Nanobody design against a DUF4160 domain-containing protein

Target, a DUF4160 domain-containing protein (possibly just one domain of it): MPTIRGFEKKKGFRFFFTSHDRGEEPHIHAEGSGGIMKVLLKDLSVEYSRGLTYSEERKILEIVERNRGFFIEEWRKFFKEK

Starting nanobody, numbered sequentially along the chain: QVQLQESGGGLVQAGGSLRLSCAASGNLFNLYRTGWYRQAPGKEREFVAGIYRTGFTYYADSVKGRFTISRDNAKNTVYLQMNSLKPEDTAVYYCAVKIDPSGRGGGYKTYWGQGTQVTVSS

Predicted structure:
């Protein structure tokens, strides 16, 4: 069973990554409103988006942008990466 | 199949400006994001700026306040306005698009342009 690193909800979305993400490019998952999105932290490109409206995708990207440095640091701590 | 053509590169003095264009053609169904990347000799390719179908834009810290990405949907063209250019901005600039081939999310494919040279002299 994967270990989940979840973060406090922001505007109704939950942000997280899991132990299954080890070895991948640093990224963050966002879920809410019945949908899910995967955003790369290096350049905020979206690898995966399902079940979200354009407005919801935009909100998630704005949150990820504002918290990018924090999410990268938490990724490195969780996976013990430099 | 998607094809991208960058243009607008050239030689410019430090402090000057250039506008790059990325013209896309082919099957552009569900084009999700266009991004600019750059690669200087001996360095890895780095992200510069992106514009999403939602209107969201995002910039690398090194170019914020100097570069502006914009889009003309009628021409399928994305622009990168580069102001206050510095010698360290010298690189080959590439555009890349992400396409959602399913139209429903789930997986994106990236296509790259051939690149355009920008050289900033002191």
């Amino acid at each position: 069973m994967p270990t989940i690193r979840g973060f406090e909800k922001k505007k109704g979305f939950r942000f997280f990554f899991t132990s299954h993400d080890r070895g991948e490019e640093p990224h963050i998952h966002a879920e809410g409103s019945g949908g899910i999105m995967k955003v790369l932290l290096k350049d905020l490109s979206v690898e995966y988006s399902r079940g979200l409206t354009y407005s919801e995708e935009r909100k998630i990207l704005e949150i990820v942008e504002r918290n990018r440095g924090f999410f990268i640091e938490e990724w490195r701590k969780f996976f013990k990466e430099k | 199949q998607v094809q991208l053509q960058e243009s607008g590169g050239g030689l410019v003095q430090a402090g000057g400006s250039l506008r790059l264009s990325c013209a896309a053609s082919g099957n552009l169904f569900n084009l999700y994001r266009t991004g600019w990347y750059r690669q200087a000799p001996g360095k890895e390719r780095e992200f510069v700026a992106g514009i999403y179908r939602t209107g969201f834009t995002y910039y690398a810290d090194s170019v914020k306040g100097r570069f502006t990405i914009s889009r003309d949907n009628a021409k399928n063209t994305v622009y990168l306005q580069m102001n206050s250019l510095k010698p360290e901005d010298t690189a080959v600039y590439y555009c890349a698009v992400k396409i959602d081939p399913s139209g429903r999310g789930g997986g994106y494919k990236t296509y790259w342009g051939q690149g355009t040279q920008v050289t900033v002299s002191s």

All structures and binding effects described here are predicted by computation rather than measured at the bench.

The first mutant is Y52→F, in CDR2 of the nanobody. Y52 hydrogen-bonds to the backbone of target L44 and lies against target L61. The mutant ranks far below the starting design, which remains the reference (the best design so far). No reliable binding pose emerges. Phenylalanine keeps the ring and lacks only the hydroxyl, so the position probably needs a polar group that can bond to the target's backbone.

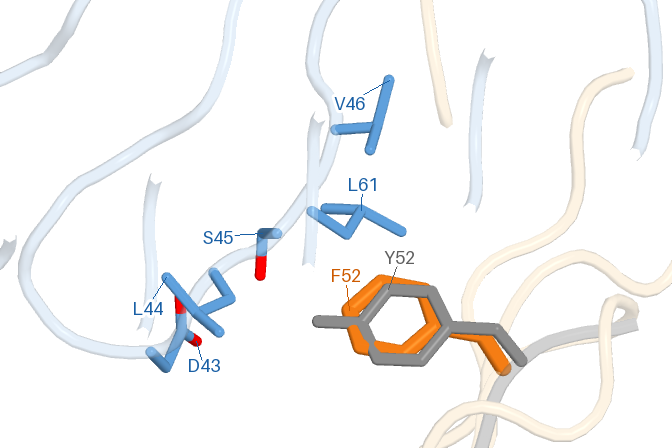
Y52→F near target D43, L44, S45, V46 and L61, with the old side chain in gray, the new one in orange and the target's residues in blue. These views use one predicted model apiece and draw its polar contacts as dashes; some don't hold up in repeat predictions, and the text doesn't count them.

G106→Y puts a side chain on a CDR3 glycine that makes a backbone-to-backbone hydrogen bond with target S49. Predicted affinity rises, and the mutant becomes the reference. Y106 only grazes target Y48 and R50, but the bond to S49 passes to the nanobody's G105, and its K98 gains a hydrogen bond to the backbone of target V46. The benefit may come more from a resettled loop than from the ring's own contacts.

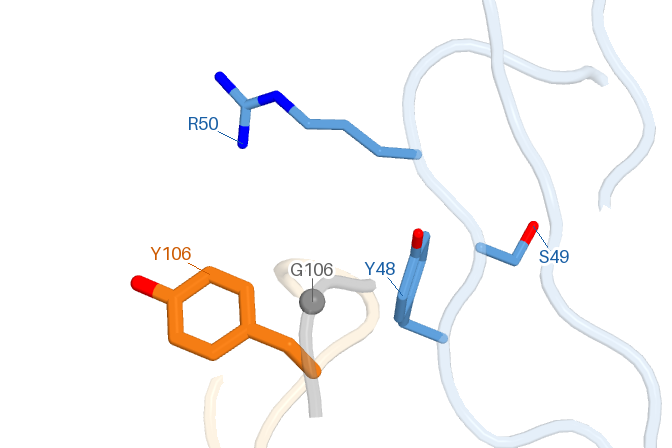
G106→Y beside target Y48, S49 and R50.

Y58→M replaces a CDR2 tyrosine that rests on target D43, L44 and E65 and hydrogen-bonds to target R68. This mutant ranks much lower than the reference and is dropped. The model cannot place it on the target with confidence. Methionine has neither the flat ring nor the hydroxyl, and either loss could be responsible.

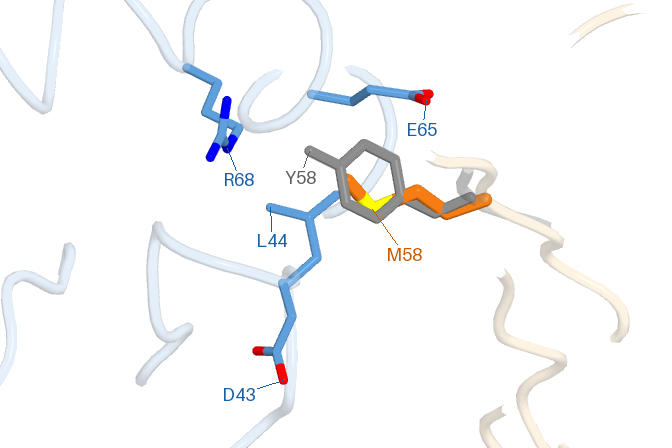
Y58→M with target D43, L44, E65 and R68.

G55→R changes a CDR2 glycine whose backbone hydrogen-bonds to target R58. Predicted affinity falls, so the glycine stays. The new arginine merely brushes R58, and the hydrogen bond is gone. Glycine allows backbone angles that strain other residues, which may matter in this loop, and a positive charge next to a target arginine is probably unwelcome too.

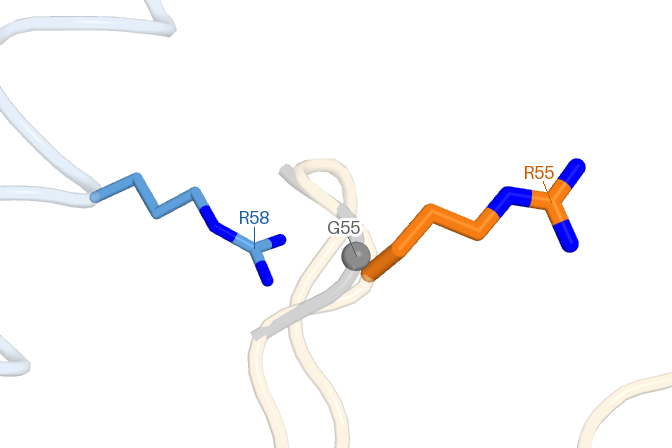
G55→R next to target R58.

Y52→L returns to the nanobody tyrosine that bonds to the backbone of target L44 and touches target L61. The mutant ranks far lower, and the reference is unchanged. There is no trustworthy pose to inspect. Leucine might seem a natural partner for L61, but like phenylalanine it cannot hydrogen-bond through its side chain, which suggests that nonpolar contact alone is not enough here.

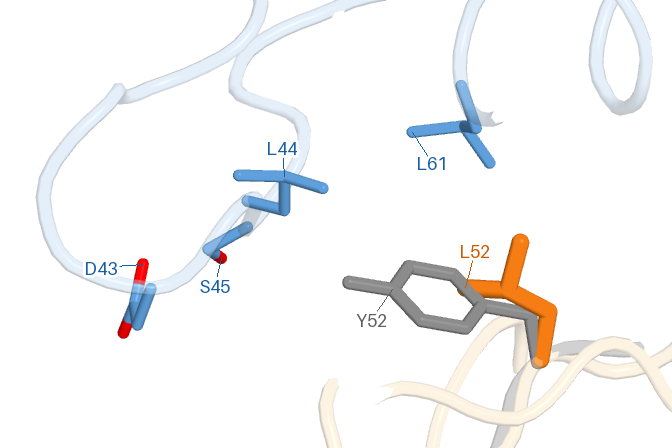
Y52→L laid onto the earlier design's pose, with target D43, L44, S45 and L61.

F56→I alters the CDR2 ring that covers target L44, L61, E62 and E65. Predicted affinity drops sharply, and F56 is kept. The mutant finds no convincing position on the target. Isoleucine is also hydrophobic, but it is shorter and branches close to the backbone, so it probably cannot span a patch running from the loop at L44 across to the target's helix.

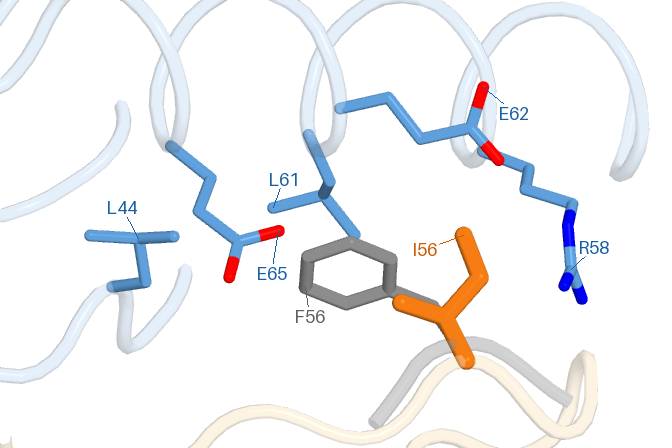
F56→I laid onto the earlier design's pose, with target L44, R58, L61, E62 and E65.

T57→K swaps a CDR2 threonine that has only a glancing contact with target E65. The mutant ranks about level with the reference and is not carried forward. K57 makes no lasting contact with the target, so no salt bridge to E65 forms. The nanobody's Y52 picks up a hydrogen bond to the backbone of target D43 and packing against target L44, with no net benefit. Position 57 seems to lie too far toward the edge for its side chain to count for much.

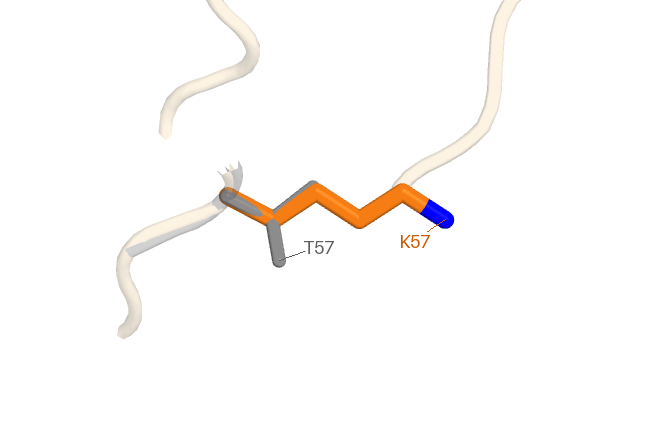
T57→K, with no target residue close enough to be drawn.

Y52→H puts a different ring in place of the nanobody tyrosine that contacts the backbone of target L44 and the side chain of target L61. This mutant ranks higher and takes over as the reference, now carrying Y106 and H52. The histidine sits against target E57 and L61, while the nanobody's K98 loses a hydrogen bond to target S45. Unlike phenylalanine and leucine, histidine keeps a hydrogen-bonding group, and its smaller ring may fit the space more comfortably than tyrosine. The bond to L44 is not seen in this particular model, so the contacts explain the gain only in part.

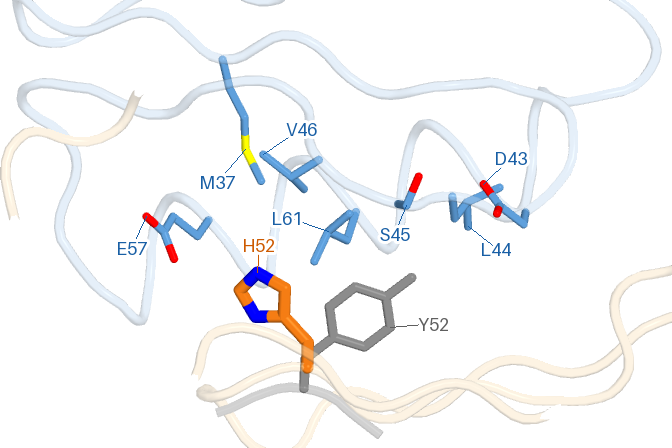
Y52→H among target M37, D43, L44, S45, V46, E57 and L61.

R53→K changes a CDR2 arginine that lies on target Y54 and forms a salt bridge with target E57. Although the charge is conserved, predicted affinity falls, and the swap is set aside. Lysine still touches Y54 but no longer pairs with E57. The reach and broad, flat tip of arginine probably let it serve the ring and the carboxylate at once.

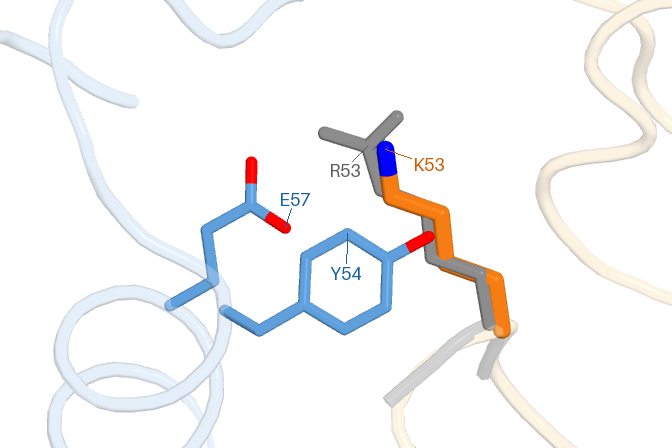
R53→K with target Y54 and E57.

Y108→S shrinks a CDR3 tyrosine that packs against target V46, E47 and Y48 and hydrogen-bonds to the backbone of target S49. Predicted affinity rises steeply, and S108 joins H52 and Y106 in the new reference. The serine lies against target E47 and bonds to its backbone, including a backbone-to-backbone pairing. The nanobody's Y32, in CDR1, now packs on target Y48 and S49 and bonds to the S49 backbone, while the bonds from its K98 to target V46 and from its G105 to target S49 are lost. The bulky tyrosine seems to have held CDR3 away from the target's strand while occupying room that Y32 can use.

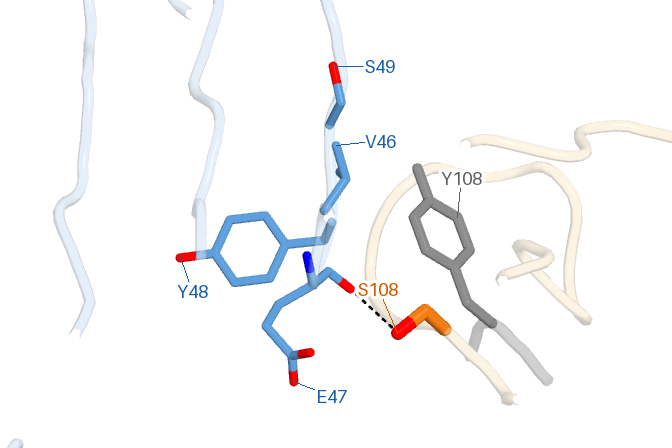
Y108→S along target V46, E47, Y48 and S49.

T54→S removes a methyl group from a CDR2 threonine that nestles against target Y54, E57 and R58, with a backbone hydrogen bond to R58. The ranking hardly moves, and the reference keeps its threonine. Serine retains the bond and the contacts with Y54 and R58. It gives up the packing on target E57, which gains a hydrogen bond from the nanobody's H52. The methyl appears dispensable when the side chain stays small and polar.

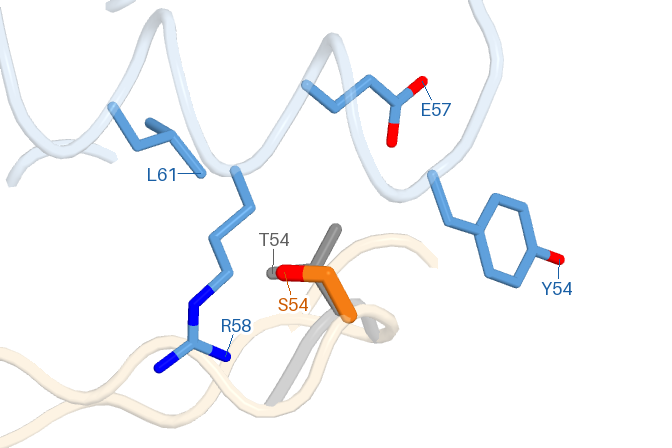
T54→S with target Y54, E57, R58 and L61.

H52→G strips the side chain from the nanobody histidine, which in the current reference hydrogen-bonds to the backbone of target L44 and rests on target L61. The mutant ranks far lower and is discarded. Its binding pose is left uncertain. Glycine supplies neither the polar group nor the packing, so the advantage of histidine over tyrosine is unlikely to be a matter of size alone.

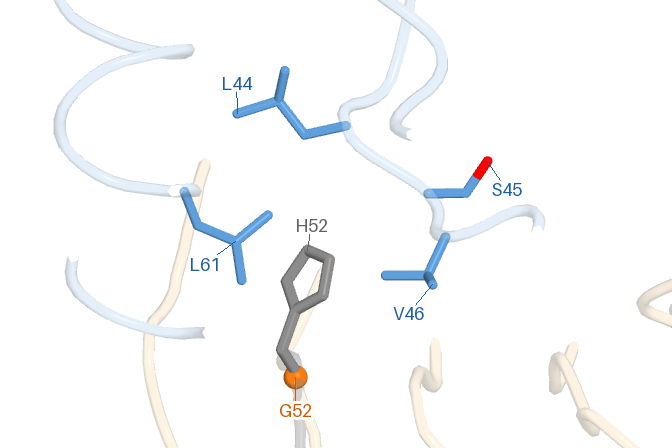
H52→G laid onto the earlier design's pose, with target L44, S45, V46 and L61.

T54→R brings a long, charged side chain to the nanobody position tucked against target Y54, E57 and R58. Predicted affinity falls a long way, and T54 stays. No dependable pose is found. Target E57 might look like a salt-bridge partner, but the nanobody's R53 already pairs with it, and another arginine would probably crowd the helix and repel target R58.

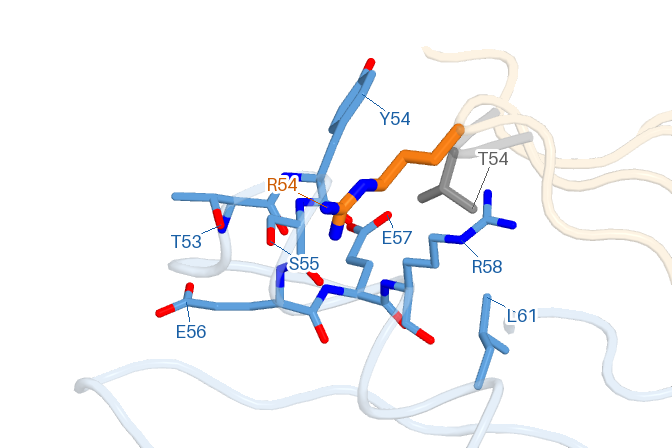
T54→R laid onto the earlier design's pose, near target Y54, E57, R58 and L61.

K109→Y changes a CDR3 lysine that has no stable contact with the target. Predicted affinity is essentially unchanged, and the reference stands. The tyrosine does not engage the target either, so this position probably lies outside the interface.

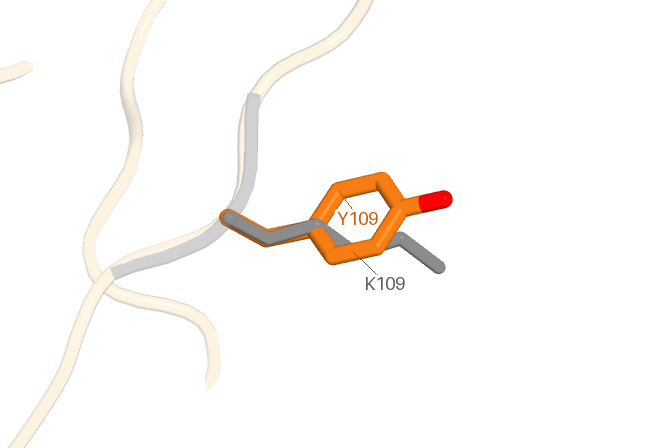
K109→Y, with no target residue near enough to be shown.

R53→Y replaces the nanobody arginine that rests on target Y54 and pairs with target E57. The mutant ranks much lower, and R53 is retained. The model settles on no credible pose. Tyrosine could in principle stack on Y54, but it cannot form a salt bridge. Together with the milder loss for lysine, this suggests that both the charge and the shape of arginine matter.

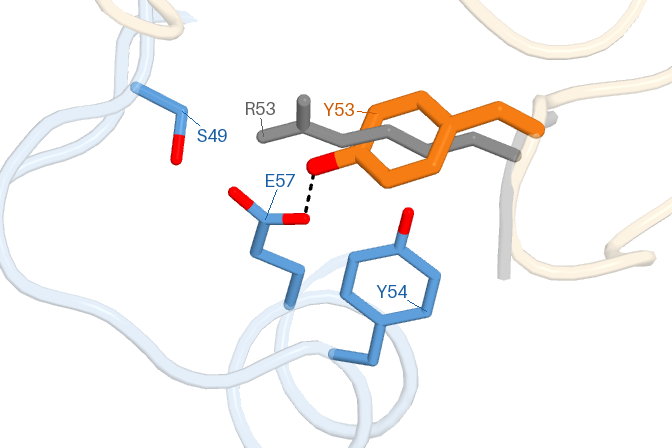
R53→Y with target S49, Y54 and E57.

T54→I exchanges the hydroxyl for an ethyl group on the nanobody threonine that contacts target Y54, E57 and R58. Predicted affinity falls heavily, so the swap is not kept. Isoleucine makes the same local contacts, including the backbone bond to R58, but the nanobody loses hydrogen bonds from K98 to target S45 and from G105 to target R50. The local contacts do not explain so large a drop. Since serine is tolerated and arginine is not, extra bulk may shift the whole nanobody enough to loosen CDR3.

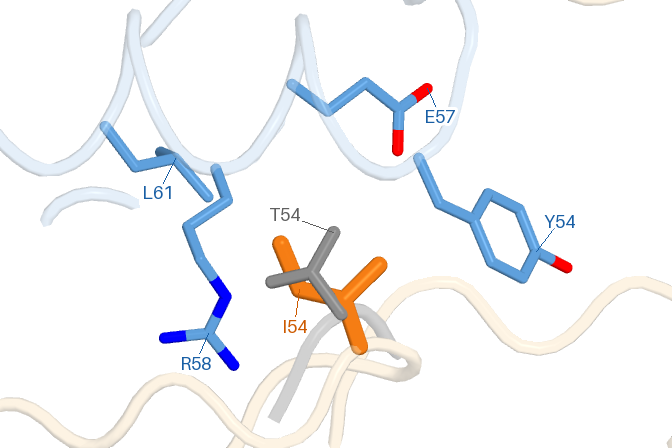
T54→I with target Y54, E57, R58 and L61.

The best design overall is Y52→H + G106→Y + Y108→S, which ranks far above the start and has a confidently predicted interface. Its sequence is: QVQLQESGGGLVQAGGSLRLSCAASGNLFNLYRTGWYRQAPGKEREFVAGIHRTGFTYYADSVKGRFTISRDNAKNTVYLQMNSLKPEDTAVYYCAVKIDPSGRGYGSKTYWGQGTQVTVSS

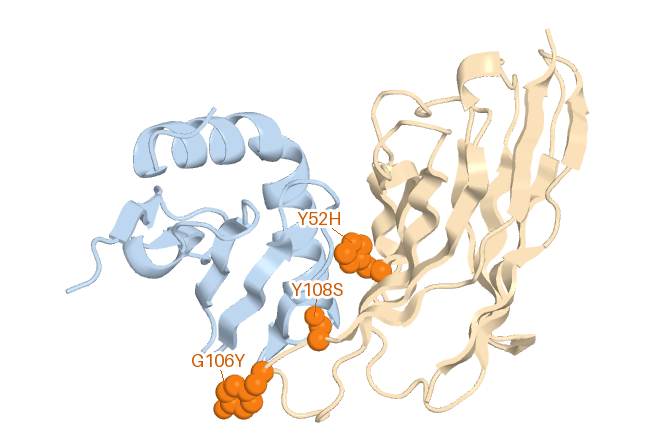
The whole final complex, with the target in pale blue, the nanobody in pale orange and the side chains that differ from the start as orange spheres.

The predictions favor a binder whose CDR2 closely matches the target's helix from Y54 to R68 and the neighboring loop at D43 and L44. On the nanobody, that means a ring able to hydrogen-bond at 52, with histidine ahead of tyrosine, and arginine at 53 for target Y54 and E57. It also means a small polar residue at 54, either threonine or serine, along with glycine at 55, phenylalanine at 56 over target L44 and L61, and tyrosine at 58 reaching target R68. The nanobody's R33, Y37 and F47 gather around target D43, and its K98 forms a salt bridge with target E47, though no swap tests these positions.

Along the target's strand from E47 to R50, the predictions favor close backbone contact. Serine at nanobody position 108 appears to allow this and to leave room for Y32, while tyrosine is preferred to glycine at 106. The swaps tried at 57 and 109 make little difference. The predictions argue against a purely nonpolar or absent side chain at 52, lysine or tyrosine at 53, added bulk at 54 or 55, an aliphatic replacement for the ring at 56 or 58, and a large ring at 108.